# Side-chain swaps in a minibinder against a LAGLIDADG homing endonuclease

The target was a homing endonuclease LAGLIDADG domain-containing protein from Bacteria candidate phyla.

Target sequence: MLTKDYIVGLVDGEGSFTAYVRNPDQINRTTRRVKIEPRFYVKLIEKDKVILDALKEYFKCGNVYFQKDNRENHQHCYRFEVANRTDLAEIIIPFFKENRLRFPSKRYDFQIFCEIMRRIRKGEHLIPSGLRDLYKLKQKMH

Starting binder sequence: MTKEEKKYMFKAARLIVKLEDLLQKAEKLTLKQLEKVLKEIDIYQEFINELVKSPELKEEIKDLKEDFKEKYEEKKQ

Structure prediction before any mutation:
């Protein structure tokens, strides 16, 4: 079983707090109905998959996916991912609020991620101006 | 926008967020539960159409209804 400090160190180095946000000004929007998709993930090379399985066991949420990399000279990877909004709000965010990330860039992204989640829970993504503000906010993430 | 209109808009937005969250776990819902959700969506759609002056929220509830219908038909097979 992974420890809390080990997970913080791993996520500082290899974790990502991110979101897809639909560009509200994009002319061709017919191919993607979803407005916003917050995600937390850790991507590792194939031989290190056992660590991702341990993350899934620790958090008791999320999935481990194979991630094919079609670029030359890149290894295939696996990704532990949490995209369920309830799991992000009730499991992932509270864990990293109690077990602080140490890399300044990762803390910044986590703070933006938390704010995105806060606005989603209020329904701001459902209003054109709110979605536009969320799009701008997402652009600040690394 | 009046205080009353703003109240209805916020209520509609929160109902839609609850449906969005429920859709993320629709695979775990039974056919009977999906039928109940579709009936609730019809009620929400009527409320939004009558009391909420937002073309955007009307479109959102319509899209969610279609998404839940797709899940229902998938599980029915």
């Amino acid at each position: 079983m992974l420890t809390k400090d080990y997970i913080v160190g791993l996520v500082d180095g290899e974790g990502s707090f991110t979101a897809y946000v639909r560009n509200p000004d994009q002319i061709n929007r017919t191919t993607r109905r979803v407005k916003i998709e917050p995600r937390f993930y850790v991507k590792l090379i194939e031989k290190d998959k056992v660590i991702l399985d341990a993350l899934k066991e620790y958090f008791k949420c999320g999935n481990v996916y194979f991630q094919k990399d079609n670029r030359e000279n890149h290894q295939h990877c696996y990704r532990f991912e949490v995209a369920n909004r309830t799991d992000l709000a009730e499991i992932i965010i509270p864990f990293f609020k109690e077990n602080r990330l140490r890399f300044p860039s990762k803390r910044y992204d986590f703070q933006i991620f938390c704010e995105i989640m806060r606005r989603i829970r209020k329904g701001e993504h459902l209003i054109p101006s709110g979605l536009r503000d969320l799009y701008k906010l997402k652009q600040k993430m690394h | 926008m009046t205080k009353e209109e703003k109240k209805y808009m916020f209520k509609a937005a929160r109902l839609i967020v609850k449906l969005e969250d429920l859709l993320q776990k629709a695979e775990k819902l039974t056919l009977k539960q999906l039928e109940k959700v579709l009936k609730e969506i019809d009620i929400y759609q009527e409320f939004i159409n009558e009391l909420v002056k937002s073309p955007e929220l009307k479109e959102e509830i319509k899209d969610l209804k279609e998404d839940f219908k797709e899940k229902y038909e998938e599980k029915k097979q």

All structures and changes in binding described here were computed, and none was measured.

## Glu60Trp

Swapping Glu60Trp in the binder's third helix made no real predicted difference, so the starting design remained the running best. Glu60 had formed a salt bridge with target Lys35 and rested against Leu126. Tryptophan touched both and also reached target His125, while binder Asp63 and Glu70 formed salt bridges with target Lys35 and Arg33, respectively. These may have offset the lost charge pair.

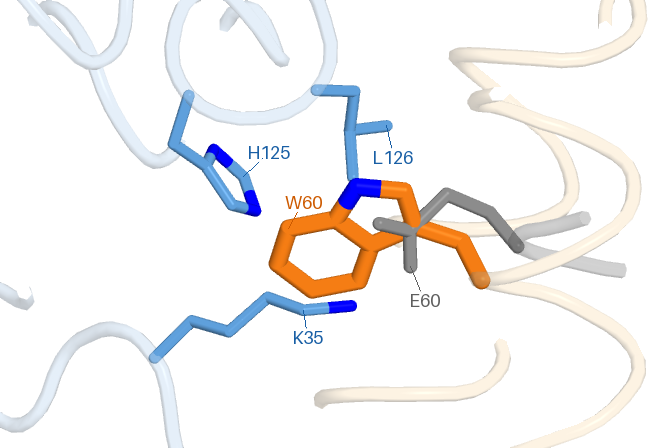
Glu60Trp, with the old side chain in gray, the new one in orange and target Lys35, His125 and Leu126 in blue. Throughout, dashed lines are the polar contacts of just the one model drawn; the discussion ignores those that don't recur across predictions.

## Ile16Phe

The Ile16Phe mutant, in the first helix, ranked lower and was dropped. Both side chains lay against target Leu126, but with the ring present, binder Glu60 lost its contact with that leucine. Binder Val17 gained one with target Arg121, which was apparently too little compensation.

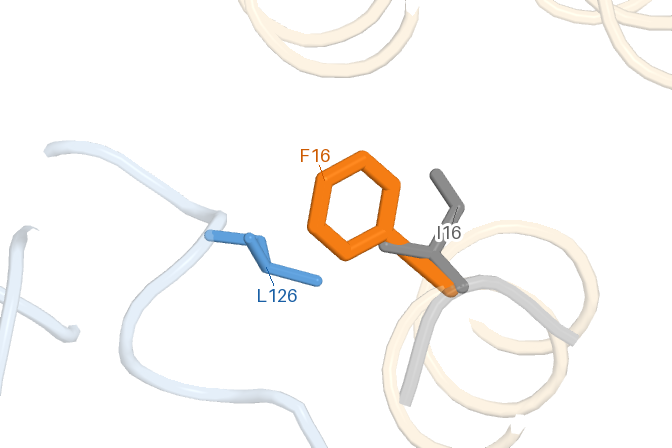
Ile16Phe beside target Leu126.

## Glu20Leu and Glu56Gln

Together, Glu20Leu and Glu56Gln produced a large predicted loss. Glu20 had made a salt bridge with target Arg85 and a hydrogen bond to His125, while Glu56 had leaned on target Pro128. The mutant could not be placed reliably on the target. Leucine can make neither of Glu20's polar bonds, a plausible cause, though the pairing did not separate the two swaps.

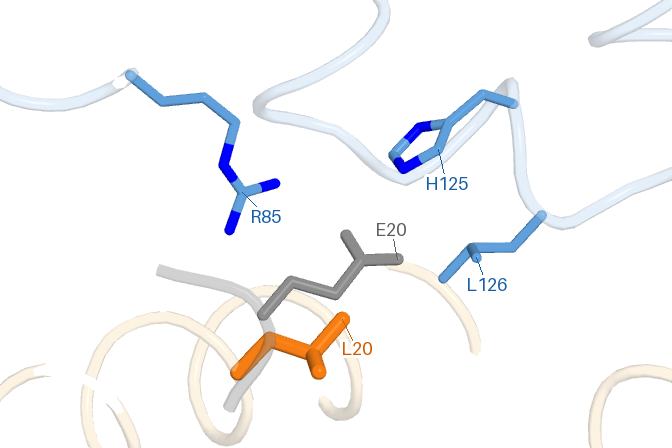
Glu20Leu with target Arg85, His125 and Leu126.

## Asp63Ser

Asp63Ser came out level with the running best and was not kept. This third-helix aspartate had touched target Arg33, whereas serine found no lasting partner. Binder Phe10 meanwhile gained a contact with target Ile127, so the loss was probably either minor or balanced.

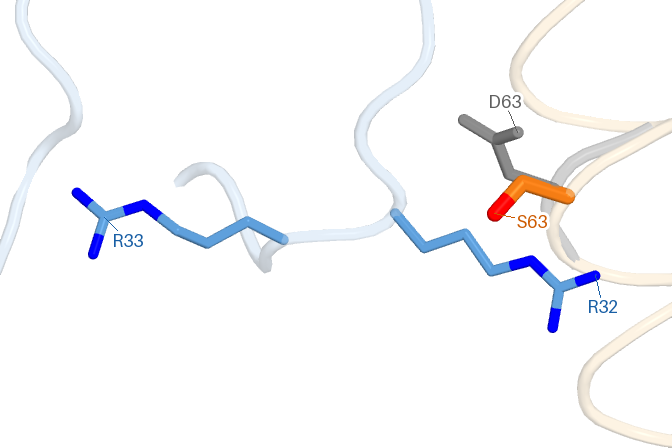
Asp63Ser near target Arg32 and Arg33.

## Glu20Leu and Gln24Tyr

The mutant combining Glu20Leu with Gln24Tyr ranked far lower. Gln24 had hydrogen-bonded to the target's backbone at Ala83 and Arg85 and nestled against Asn84 and Arg85, where a loop meets a helix. No trustworthy bound arrangement emerged for the mutant. Removing two polar anchors one helical turn apart may have left too little to position the binder.

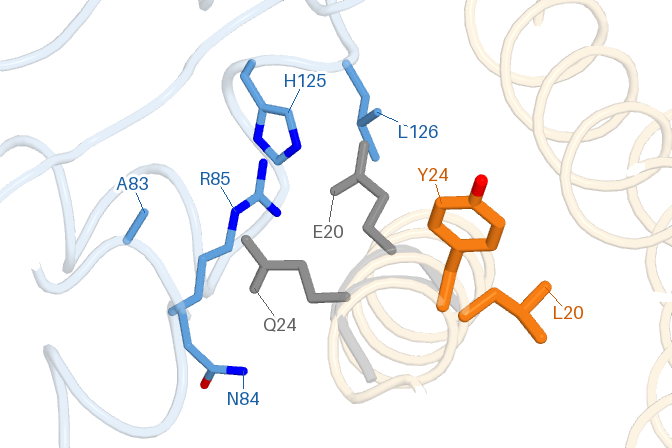
Gln24Tyr and Glu20Leu laid onto the earlier design's pose, with target Ala83, Asn84, Arg85, His125 and Leu126.

## Met9Ile

Met9Ile was predicted to strengthen binding, and this mutant became the running best. Both side chains reached from the first helix to Ile127 in a target loop. Elsewhere, binder Val17 gained a contact with target Arg121, and binder Glu60 no longer lay snugly against target Lys35. Branched isoleucine is less flexible than methionine and may have offered Ile127 a better-defined hydrophobic surface.

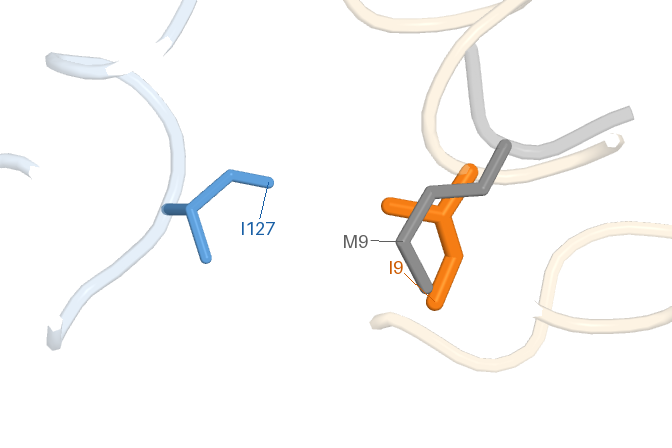
Met9Ile beside target Ile127.

## Glu20Met

Made on the design now carrying Ile9, Glu20Met had a strongly negative predicted effect. Methionine touched target Leu126 but gave up the salt bridge with Arg85 and the hydrogen bond to His125. Binder Gln24 also lost its bond to the backbone of target Ala83. A hydrophobic contact seemed a poor trade for this polar network.

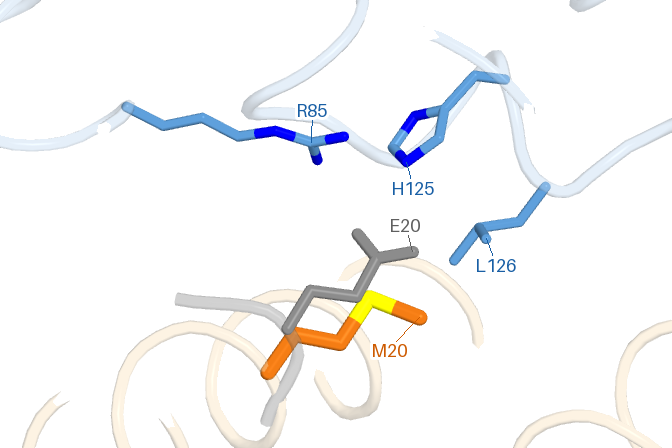
Glu20Met with target Arg85, His125 and Leu126.

## Asp67Glu

The prediction hardly moved with Asp67Glu, and the running best stood. In that design, Asp67 of the third helix formed a salt bridge with target Arg32, while the longer glutamate only grazed Arg33. This suggested that the exact pairing with this basic loop mattered little.

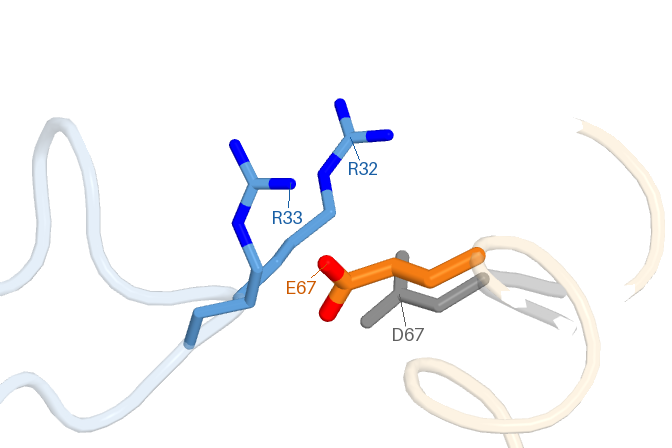
Asp67Glu near target Arg32 and Arg33.

## Gln24Tyr

On its own, Gln24Tyr came out far behind in the prediction. Tyrosine still met target Arg85, but the Asn84 contact and the backbone hydrogen bonds disappeared. Glutamine's amide presents a donor and an acceptor side by side, an arrangement that a bulky ring with one hydroxyl probably could not imitate.

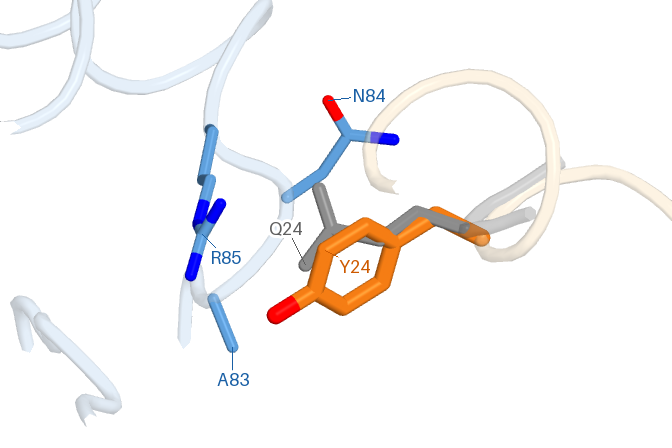
Gln24Tyr with target Ala83, Asn84 and Arg85.

## Val17Leu

Val17Leu was predicted to weaken binding greatly. Valine, midway along the first helix, had rested on target Arg121, whereas leucine met Gly123 instead. The site may be sensitive to shape, since leucine is also hydrophobic but is one carbon larger and branches farther from the backbone.

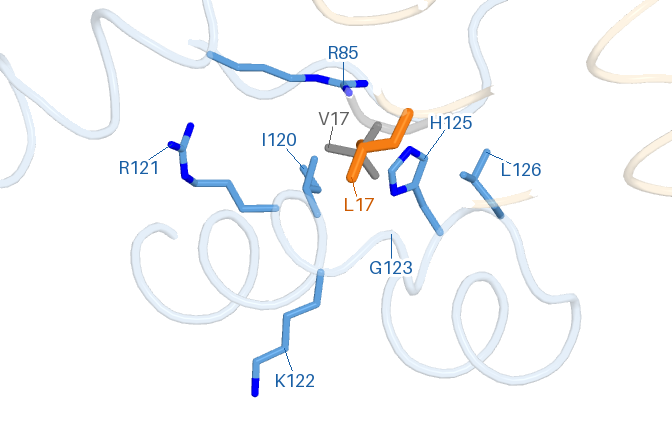
Val17Leu among target residues including Ile120, Arg121, Lys122 and Gly123.

## Glu20Ala

The Glu20Ala swap brought a large predicted loss. Alanine kept no stable contact with the target, forfeiting the bonds to Arg85 and His125. Because so small a residue is unlikely to clash, the result pointed to the missing glutamate interactions as the cause.

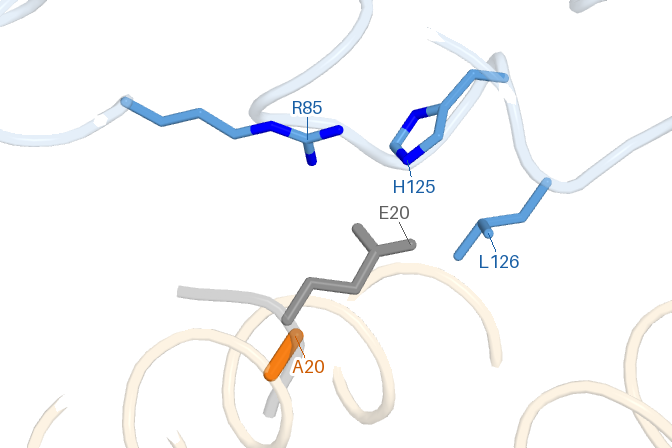
Glu20Ala with target Arg85, His125 and Leu126.

## Phe10Asn and Gln24Leu

With Phe10Asn and Gln24Leu, the binder ranked far below the running best. Phe10 had only brushed target Lys122, and asparagine had no consistent partner. Leu24 stayed against target Arg85, but its side chain could not hydrogen-bond to the backbone. That echoed Gln24Tyr, although a contribution from position 10 could not be excluded.

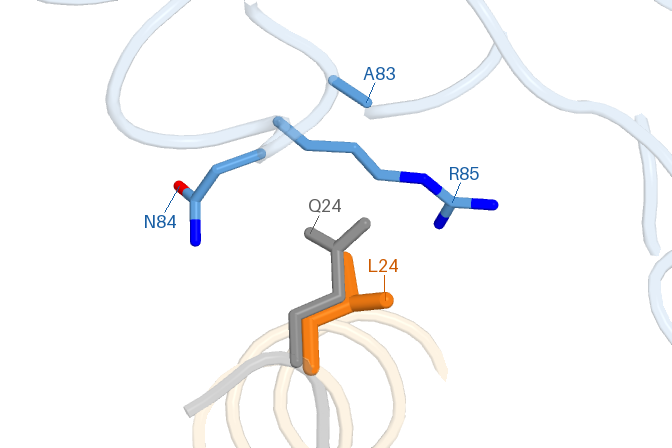
Gln24Leu with target Ala83, Asn84 and Arg85.

## Ala13Pro and Glu56Asn

The predicted effect of Ala13Pro with Glu56Asn was strongly negative. Ala13 had fitted against target Gly123 and Leu126, but proline merely skimmed Lys122 and Leu126. Asn56 preserved the contact with target Pro128, and binder Asp21 gained a salt bridge with target Arg85. Proline lacks the backbone hydrogen that a helix relies on and may have distorted the first helix, but neither swap was tried alone.

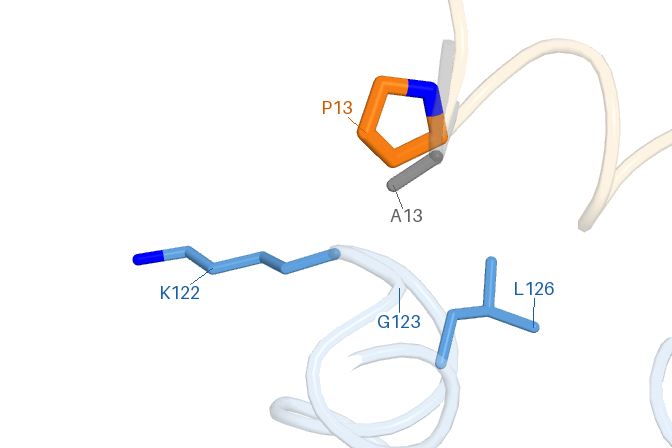
Ala13Pro near target Lys122, Gly123 and Leu126.

## Glu20Gln and Glu66Gln

Glu20Gln paired with Glu66Gln came out behind in the prediction. Gln20 hydrogen-bonded to target Arg85 and His125 but had no charge for a salt bridge, and binder position 66 had no regular target contact in either form. The loss was milder than with methionine or alanine at position 20, consistent with hydrogen bonds doing part of the work and charge the rest, though Glu66Gln may have contributed.

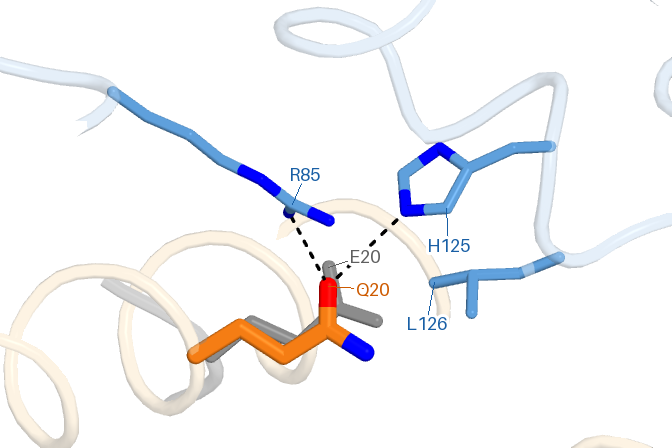
Glu20Gln with target Arg85, His125 and Leu126.

## Phe10Tyr and Gln45Glu

The mutant carrying Phe10Tyr and Gln45Glu ranked higher, and both swaps joined Met9Ile in the running best. Where phenylalanine had made glancing contact with target Lys122, tyrosine settled against target Ile127, which binder Ile9 also touched. Position 45, in the second helix, made no lasting target contact before or after. Better coverage of Ile127 could explain the predicted gain, as could extra negative charge attracting a basic target surface, so neither swap could take sole credit.

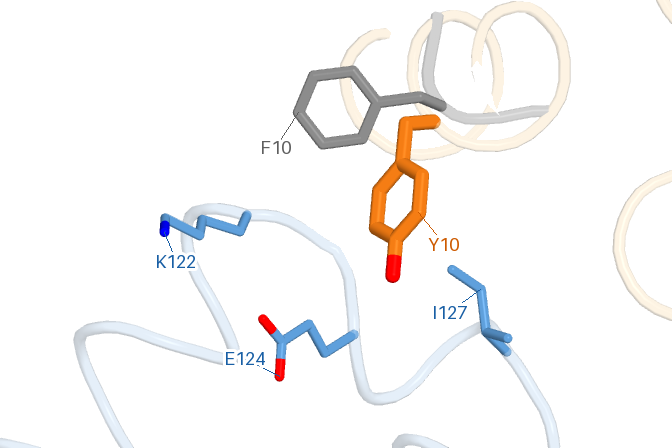
Phe10Tyr with target Lys122, Glu124 and Ile127.

## Val17Met and Gln24Arg

Combining Val17Met and Gln24Arg led to a large predicted loss. Val17 had touched target Arg121, and Gln24 had bonded to the target's backbone at Ala83 and Arg85. The mutant's placement was too uncertain to reveal new contacts. Both positions had already fared badly with larger residues, so either swap could have been responsible.

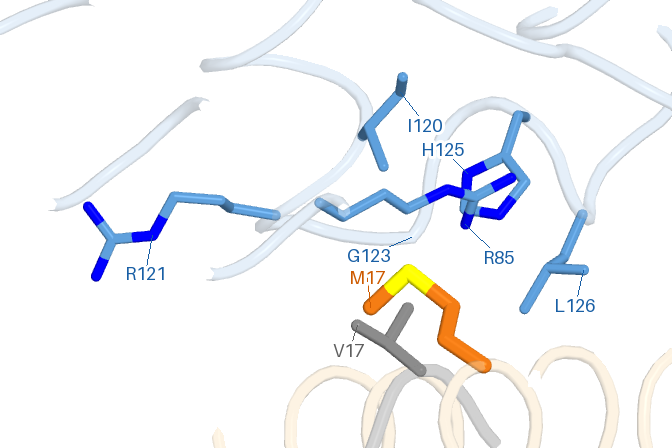
Val17Met among target residues including Arg85, Ile120, Arg121 and Gly123.

## Lys6Glu

Lys6Glu was essentially neutral in the prediction and was not carried forward. Neither side chain, near the start of the first helix, engaged the target steadily. Making the binder more negative was apparently not enough in itself.

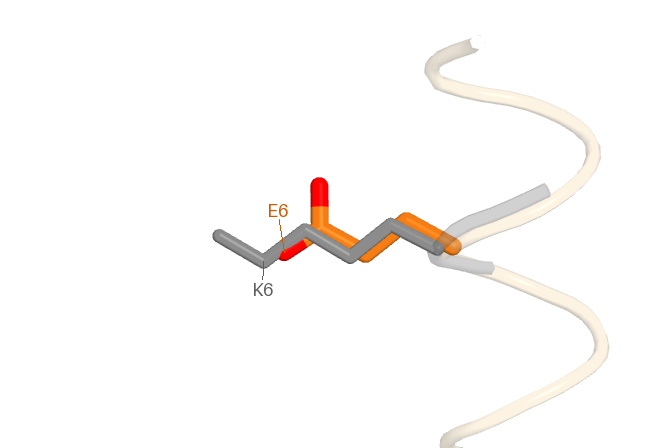
Lys6Glu, with no target residue close enough to be drawn.

## Lys25Asp

Lys25Asp came out ahead in the prediction and entered the running best. Lysine had made no persistent target contact, whereas aspartate hydrogen-bonded to target Asn84. One turn back along the first helix, binder Asp21 also came against target Arg85 and formed salt bridges with it and Arg121. Removing the nearby positive charge may have freed Asp21 to pair with these arginines.

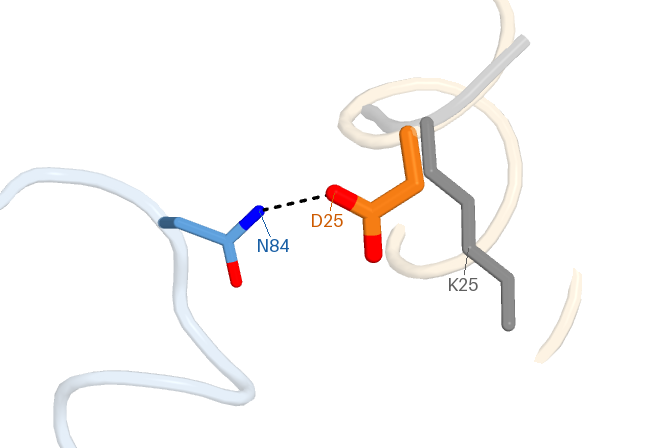
Lys25Asp beside target Asn84.

## The design with Met9Ile, Phe10Tyr, Lys25Asp and Gln45Glu

The best design overall carried these four swaps. It ranked far higher than the starting binder, and its interface was predicted with confidence.

Final binder sequence: MTKEEKKYIYKAARLIVKLEDLLQDAEKLTLKQLEKVLKEIDIYEEFINELVKSPELKEEIKDLKEDFKEKYEEKKQ

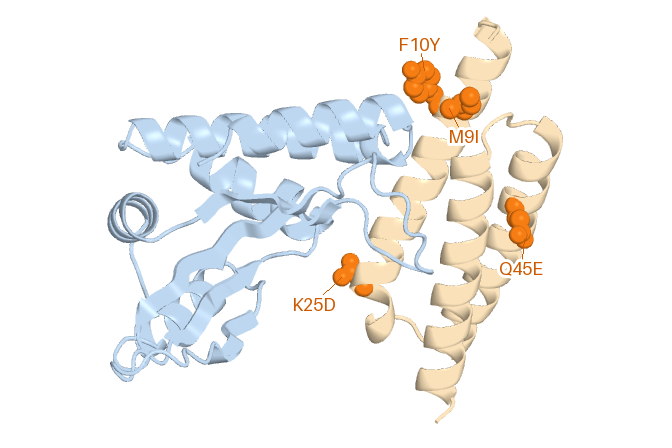
The whole final complex, with the target in pale blue, the binder in pale orange and the side chains that differ from the start as orange spheres.

## What this target wants from a binder

The predictions favored a polar core on the binder's first helix: glutamate at position 20 for target Arg85 and His125, and glutamine at 24 for the target's backbone at Ala83 and Arg85. Every mutant that replaced either ranked lower. Aspartates at 21 and 25 extended this network, the first to target Arg85 and Arg121 and the second to Asn84.

Earlier in that helix, the predictions favored closely fitting, largely hydrophobic side chains. Binder Ile9 and Tyr10 covered target Ile127, small Ala13 sat against target Gly123, Ile16 met target Leu126, and Val17 met target Arg121. Extra bulk at 16 or 17 was disfavored, as was the mutant with proline at 13.

The third helix seemed more forgiving. Its Glu56 and Leu57 touched target Pro128 and Leu126, and its Glu59, Glu60 and Asp67 paired with target Arg29, Lys35 and Arg32, yet single swaps at 60, 63 and 67 changed little. Overall, the predictions favored placing acidic groups where they had specific partners, preserving the first helix's close fit, and avoiding hydrophobic or bulky replacements at 20 and 24.